Side-chain swaps in a nanobody against a fungal NAD(P)-binding protein

The nanobody covers a surface made mostly of loops and helices, where exposed aromatic and aliphatic side chains lie among small glycines and serines. This surface belongs to the target, an NAD(P)-binding protein from leotiomyceta. Every structure and outcome described here is computed, and none is measured.

Target sequence: MVIANAGVSYVWPKVSEVRTADLQGHLTPNVFGVVWLYQAMRALLERSAKPVWVTMGSSAGLTETQPPIPNAGYGPSKAAVHWLTKRIDAEEDRIAAIVLDPGWVQTEMGNSGAVALGLECAPVTVEDSCQGMVKVLDGVEKASHGGRFWDYTGALKSF

Starting nanobody: QVQLQESGGGLVQAGDSLRLSCAASGRTIDNFVMGWFRQAPGKEREFVAASYKKTNYADSVKGRFTISRNNAKNTVYLQMNSLKPEDTAVYYCVAVDVSLVSGFIPPLLLAYWGQGTQVTVSS

This is the structural model for those sequences.
Amino acid sequence: MVIANAGVSYVWPKVSEVRTADLQGHLTPNVFGVVWLYQAMRALLERSAKPVWVTMGSSAGLTETQPPIPNAGYGPSKAAVHWLTKRIDAEEDRIAAIVLDPGWVQTEMGNSGAVALGLECAPVTVEDSCQGMVKVLDGVEKASHGGRFWDYTGALKSF
Amino acid sequence: QVQLQESGGGLVQAGDSLRLSCAASGRTIDNFVMGWFRQAPGKEREFVAASYKKTNYADSVKGRFTISRNNAKNTVYLQMNSLKPEDTAVYYCVAVDVSLVSGFIPPLLLAYWGQGTQVTVSS
């Protein structure tokens, strides 16, 4: 099992205002980095007893129900890896590829956002998110889970 | 896709009570953070109360204000008791869909806002 979790999100521009360097700055780690990791790990995944590829997804990458905020760097990068992960699953016979959302977690970032909204903390503990994600990942089957977007509770999400 | 309409504001005297309502449409509010912010003339918008599984209040209103919600009516309320002149403001209803929040997006930027209702408390 390989989990592509690394990424960056550092500016949130309108599409009319996004700089090429900031687009590249999100695409390189968030998209190209994910593709390079998959290409490097594919042979090892094929030999695994449980060949699962996991891309960490985000609501920022939704296209049908796009969040109503400017986000022309991070947003497109997540939409791209959602698309690529679905394509990976379709191309692989054995490897199941899924997108996984950890939820609104009590990290430093998640809690900062919650406090700004008047909550004491984010609604999901680190423990509940991790335990939920482990439960989802333990149950992954290519036919039932592959090419789909799952949250930490096991609920199916749209792209 | 969510619209919020506040009502129940008005002019009252210090010590009086008022109940604000916020009717939501477009989506059910079951998995939303629902809240109230207020803005007095010449001041920045400030947090008043929020509801998501638990309730939370600004220190200046604790014990006087109560947020509640009726999911069947898709409505959130703010019961304001023992009103003071300092409570004079435009009160805004706010809603954030918890399912859309990720760790890299500030949740307040995802908020739907109502148009506001004026509350004026005379001494």
């Amino acid at each position: 099992m390989v989990i592509a979790n690394a990424g960056v999100s550092y500016v949130w521009p309108k599409v009319s205002e996004v700089r090429t360097a900031d687009l590249q700055g999100h695409l390189t780690p968030n998209v190209f980095g994910v593709v390079w990791l998959y290409q490097a790990m594919r042979a090892l995944l094929e030999r695994s007893a449980k060949p699962v590829w996991v891309t960490m997804g985000s609501s920022a990458g939704l296209t049908e129900t796009q969040p109503p905020i400017p986000n022309a760097g991070y947003g497109p990068s997540k939409a791209a890896v959602h698309w690529l992960t679905k394509r990976i699953d379709a191309e692989e016979d054995r490897i199941a590829a899924i997108v996984l959302d950890p939820g609104w977690v009590q990290t430093e970032m998640g809690n900062s956002g919650a406090v700004a909204l008047g909550l004491e903390c984010a609604p999901v503990t680190v423990e509940d998110s991790c335990q939920g994600m482990v439960k989802v990942l333990d149950g992954v089957e290519k036919a039932s889970h592959g090419g789909r977007f799952w949250d930490y509770t096991g609920a199916l999400k749209s792209f | 896709q969510v619209q919020l309409q506040e009502s129940g504001g008005g002019l009252v005297q210090a010590g009086d009570s008022l109940r604000l309502s916020c009717a939501a449409s477009g989506r059910t509010i079951d998995n939303f953070v629902m809240g109230w912010f207020r803005q007095a003339p010449g001041k920045e918008r400030e947090f008043v109360a929020a509801s998501y599984k638990k309730t939370n209040y600004a220190d200046s209103v604790k014990g006087r204000f109560t947020i509640s919600r009726n999911n069947a009516k898709n409505t959130v309320y703010l019961q304001m008791n023992s009103l003071k002149p300092e409570d004079t403001a435009v009160y805004y209803c706010v809603a954030v869909d918890v399912s859309l929040v990720s760790g890299f997006i500030p949740p307040l930027l995802l908020a739907y806002w109502g148009q506001g209702t004026q509350v004026t408390v005379s001494s």

Numbering runs sequentially along each chain, without an antibody scheme. In the starting model, the binder's CDR3 loop makes most of the contacts, while CDR1, CDR2 and the framework meet the target between L117 and P123. Each step alters the parent sequence, meaning the best binder so far, and is compared with it.

1. Q: What does S to F at position 102, in CDR3, do?

A: It is predicted to bind worse. The serine's hydrogen bond to target S58 gives way to ring contacts with target A60, P67, I69 and Y74. Binder I105 and L110 lose touch with A60 and P67 respectively, so the ring may be competing with its own neighbours.

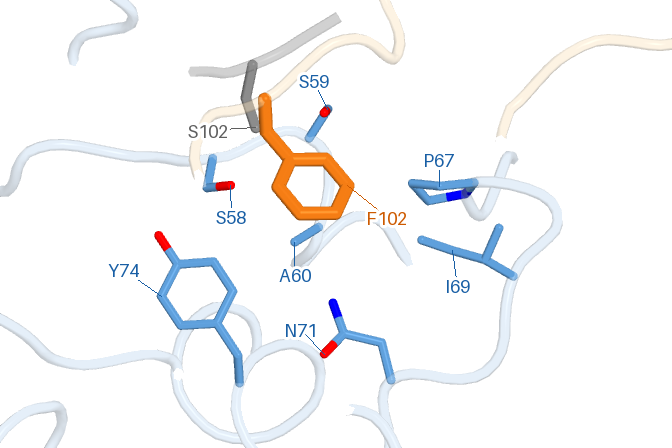
S to F at position 102, with the old side chain gray, the new one orange, and target residues including S58, A60 and Y74 blue. Throughout, dashed lines are the polar contacts of just the one model drawn; the text follows the consensus of the predictions, so the two can differ.

2. Q: How does V to W at position 98, in CDR3, fare?

A: It ranks far worse. The valine rests against target W104, but the variant cannot be placed reliably on the target. The double ring is probably too bulky for this spot.

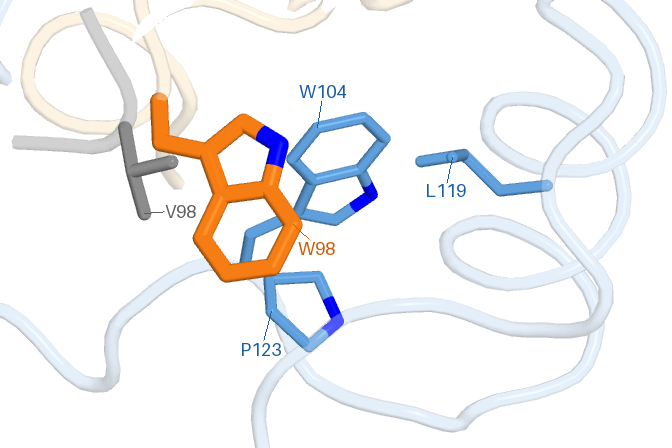
V to W at position 98, with target W104, L119 and P123.

3. Q: What about F to V at position 104, in CDR3?

A: It ranks about the same, and the parent sequence stays. Valine still touches target S9 and Y74 but no longer reaches M109, and binder S102 loses its hydrogen bond to target S58. An aromatic ring seems dispensable here.

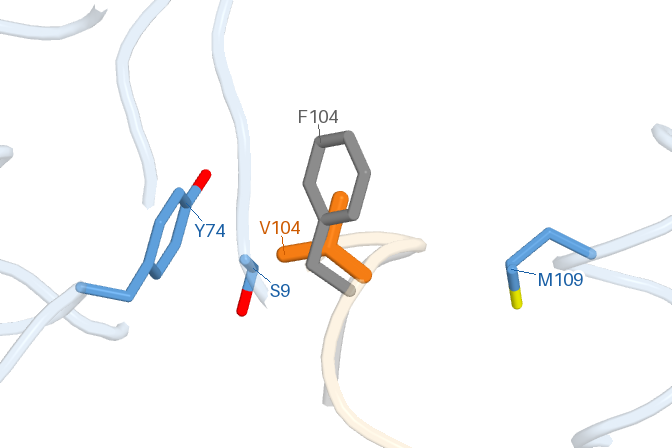
F to V at position 104, with target S9, Y74 and M109.

4. Q: What follows from V to L at position 98?

A: The calculation strongly disfavors it. Where valine meets target W104, leucine leaves the complex without a dependable arrangement. Since tryptophan also fares badly, the site appears to need valine's compact shape as well as its nonpolar character.

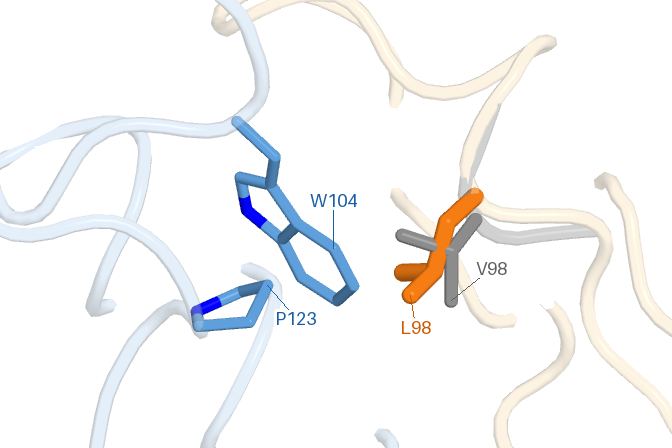
V to L at position 98, with target W104 and P123.

5. Q: What happens with G to K at position 103, in CDR3?

A: It outperforms the parent sequence in silico and takes its place. Glycine and lysine both only graze target M109, so the residue's own contacts do not explain the gain. Binder I105 now reaches target P67, which may reflect a small shift of the loop.

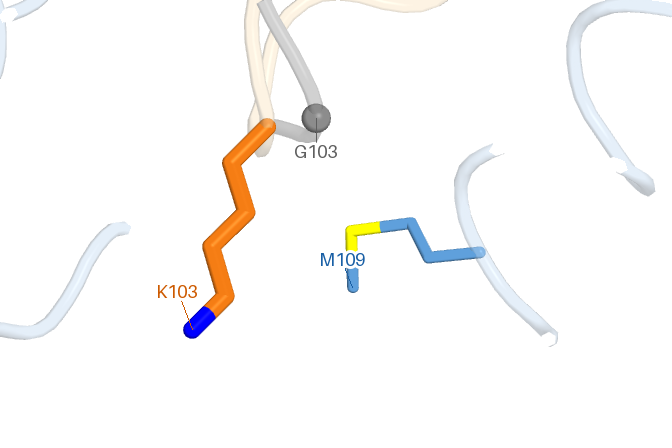
G to K at position 103, with target M109.

6. Q: With K103 in the binder, what does S to F at position 102 do?

A: It again ranks worse and is dropped. The serine's hydrogen bonds, here to target S58 and S59, are traded for ring contacts with target A60, P67, I69 and Y74. Binder I105 loses target A60 and P67, and binder F104 loses target M109. New contacts at target W12, T65 and P68 apparently do not compensate.

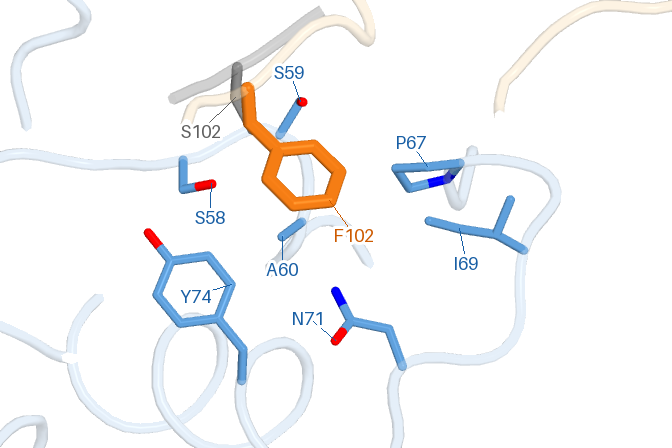
S to F at position 102, with target S58, S59, A60, P67, I69 and Y74.

7. Q: What comes of combining S to F at position 102, K to G at position 103 and F to N at position 104?

A: The combination is favored by the calculation and becomes the parent sequence. Binder F102 gives up the serine's hydrogen bonds but occupies a different site than in earlier steps, against target G57, S58, S59, D101, F149 and K157. The restored glycine's backbone hydrogen-bonds to target S58 and Y74. Binder N104 keeps target Y74 and M109, while the old contact with S9 and backbone bond to W12 disappear. Backbone hydrogen bonds also form from binder S99 to target K157 and from binder V101 to target W104, and binder L109 meets target I69.

This sequence differs from the step 1 variant only at position 104, so asparagine is predicted to serve better there than phenylalanine when the binder carries F102 and G103. Plausibly, the smaller neighbour lets the loop seat F102 in its new site.

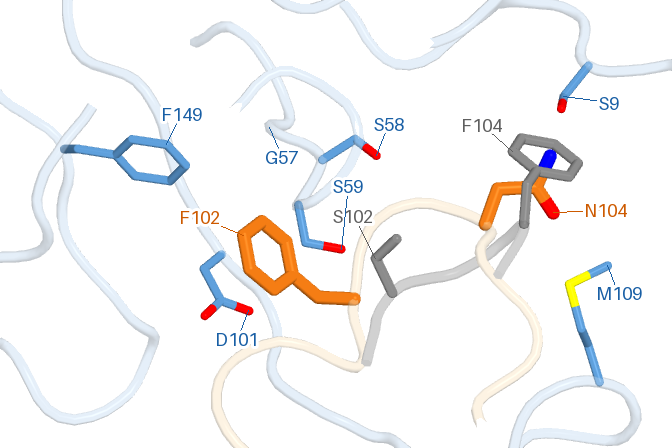
S to F at position 102 and F to N at position 104, with target S9, G57, S58, S59, D101, M109 and F149.

8. Q: What is the effect of Y to D at position 112, at the end of CDR3?

A: It underperforms in silico by a wide margin. Neither residue holds a lasting contact with the target, yet the backbone bonds of binder S99 and V101 vanish, and binder F102 moves from target G57 toward A60 and Y74. The tyrosine may support the loop's shape in a way that a small, charged aspartate cannot.

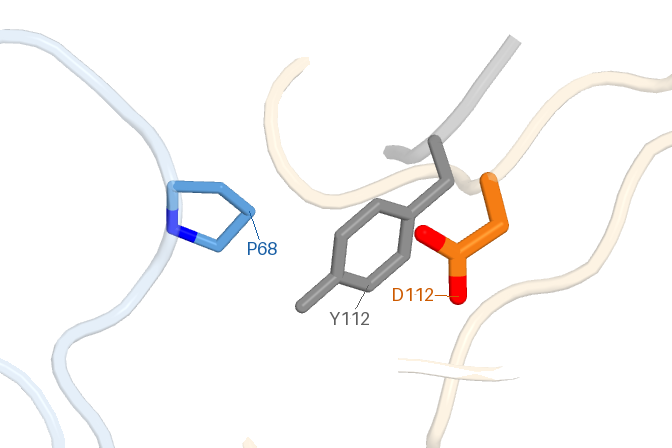
Y to D at position 112, with target P68.

9. Q: How do V to I at position 98, V to F at position 101 and F to G at position 102 fare together?

A: They are computed to be highly unfavorable, and no trustworthy complex emerges. In the parent sequence, both valines lie against target W104, and F102 fills the site beside target F149. Crowding W104 or emptying that site could each do harm, but the swaps cannot be judged separately.

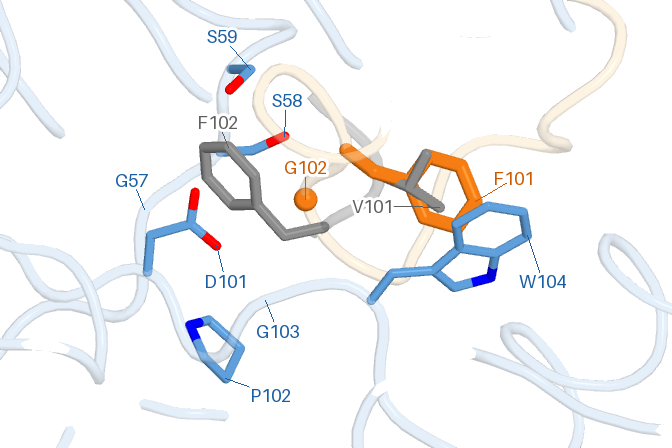
V to F at position 101 and F to G at position 102, with target G57 to S59 and D101 to W104.

10. Q: What does V to L at position 96, in CDR3, bring?

A: The variant is predicted to bind worse. Leucine keeps the valine's contact with target L117 and adds one with W104. An extra contact need not help, and this one may crowd a tryptophan already flanked by binder V98, V101 and P107.

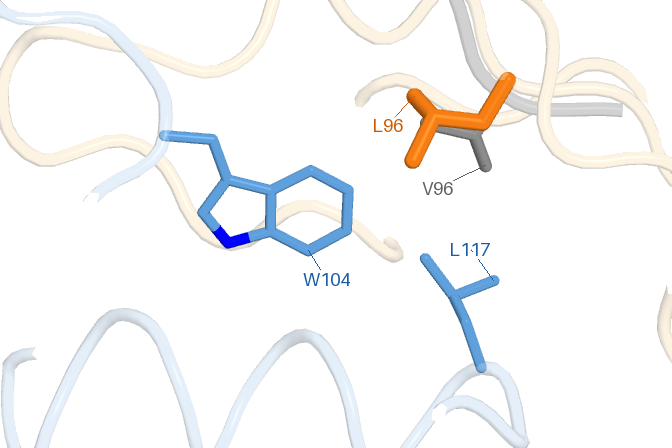
V to L at position 96, with target W104 and L117.

11. Q: What about F to S at position 102, I to Y at position 105 and A to R at position 111, all in CDR3?

A: The set ranks far worse, and its placement on the target is uncertain. It removes the ring beside target F149, enlarges the residue that sits on target A60 and I69, and adds a charge at a position with no stable contact. Any of these could be responsible.

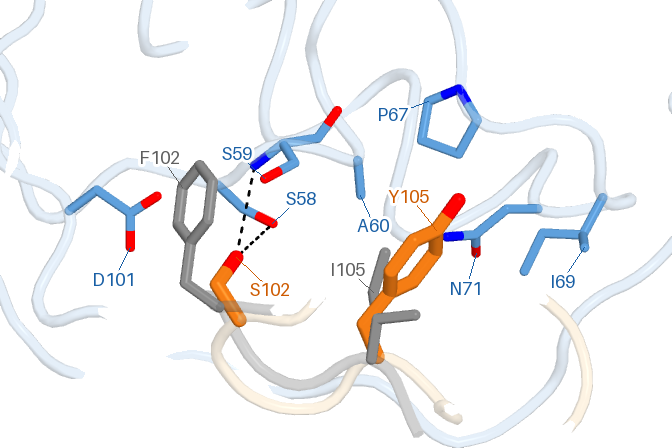
F to S at position 102 and I to Y at position 105, with target S58, S59, A60, P67, I69 and D101.

12. Q: How does G to T at position 103 turn out?

A: Predicted binding is far worse. The glycine's backbone bonds to target S58 and Y74, whereas the threonine variant finds no convincing fit. Lysine is accepted here in step 5, so the need for glycine probably belongs to the loop arrangement adopted in step 7, or else threonine's branched shape is the problem.

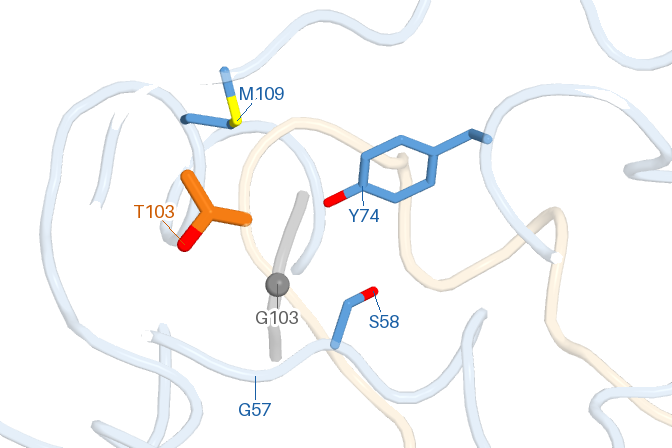
G to T at position 103, laid onto the earlier design's pose, with target G57, S58, Y74 and M109.

13. Q: What results from V to I at position 101, L to F at position 109 and A to G at position 111?

A: These CDR3 swaps are heavily disfavored by the calculation, which yields no reliable complex. They enlarge the residues touching target W104 and I69, and the glycine may loosen the loop. No single swap can be blamed.

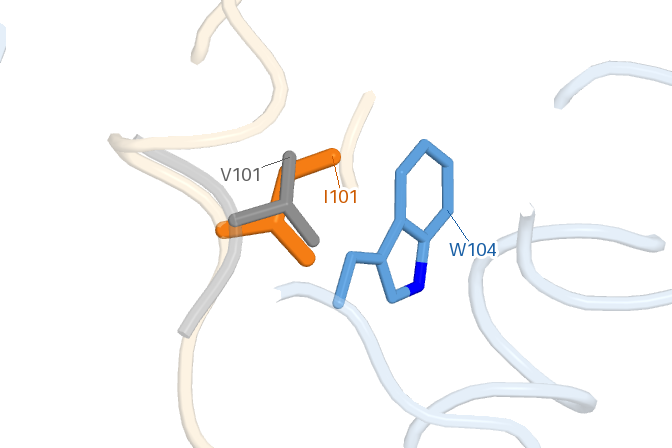
V to I at position 101, with target W104.

14. Q: Where does N to Q at position 104 leave the design?

A: It comes out about level in silico and is not carried forward. The longer amide keeps the contact with target Y74 and loses M109. As in step 3, reaching M109 from this position seems to matter little.

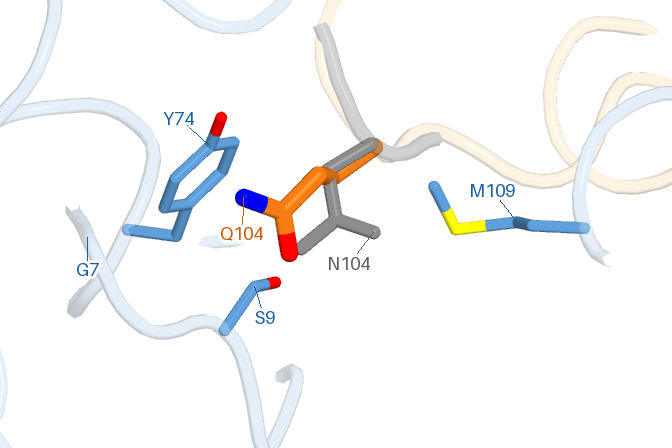
N to Q at position 104, with target G7, S9, Y74 and M109.

15. Q: What happens with L to M at position 100, in CDR3?

A: It ranks far worse. The leucine's backbone hydrogen bond to target S59 is replaced by methionine contacts with target L62 and T65. Binder V101 loses its backbone bond to target W104, and binder F102 leaves target G57 and S58 for A60, P67 and Y74. The flexible methionine may draw the loop out of position.

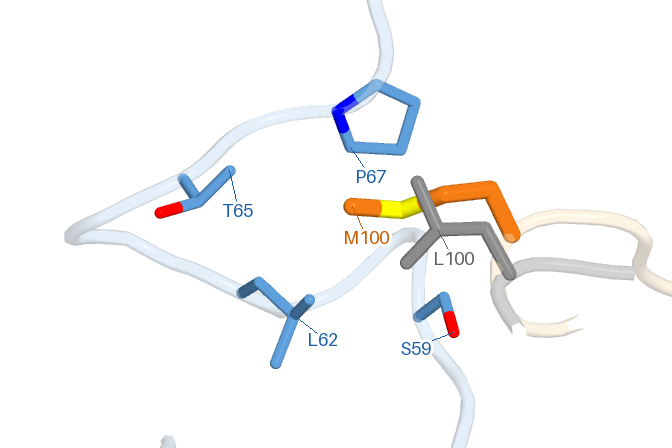
L to M at position 100, with target S59, L62, T65 and P67.

The best design overall comes from step 7: QVQLQESGGGLVQAGDSLRLSCAASGRTIDNFVMGWFRQAPGKEREFVAASYKKTNYADSVKGRFTISRNNAKNTVYLQMNSLKPEDTAVYYCVAVDVSLVFGNIPPLLLAYWGQGTQVTVSS

It differs from the start by S to F at position 102 and F to N at position 104. It ranks far better than the starting nanobody, and its predicted interface carries moderate confidence.

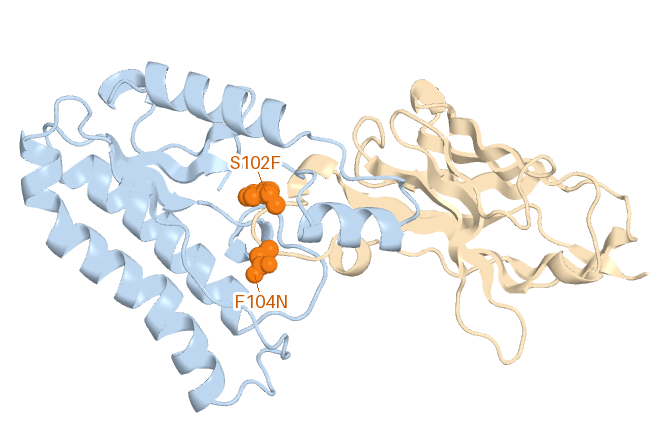
The whole final complex, with the target pale blue, the binder pale orange and the side chains that differ from the start as orange spheres.

Against this target, the predictions favor a CDR3 whose backbone, at positions 99, 100, 101 and 103, hydrogen-bonds to target K157, S59, W104, S58 and Y74. They favor phenylalanine at 102 when it lies beside target G57 and F149, with leucine at 100, glycine at 103 and an amide, asparagine or glutamine, at 104. Compact valines at 96 and 98 suit target L117 and W104. Binder V101, I105 and P107 through L110 supply further nonpolar contacts, and binder V33, F47, Y52 and N56 cover the target from L117 to P123, though none of these is tested alone.

The predictions argue against larger side chains at 96 or 98, methionine at 100, threonine at 103, aspartate at 112, and phenylalanines at both 102 and 104. Every variant that puts binder F102 against target A60 and Y74 ranks below its parent sequence, so where the ring sits appears to matter as much as having it.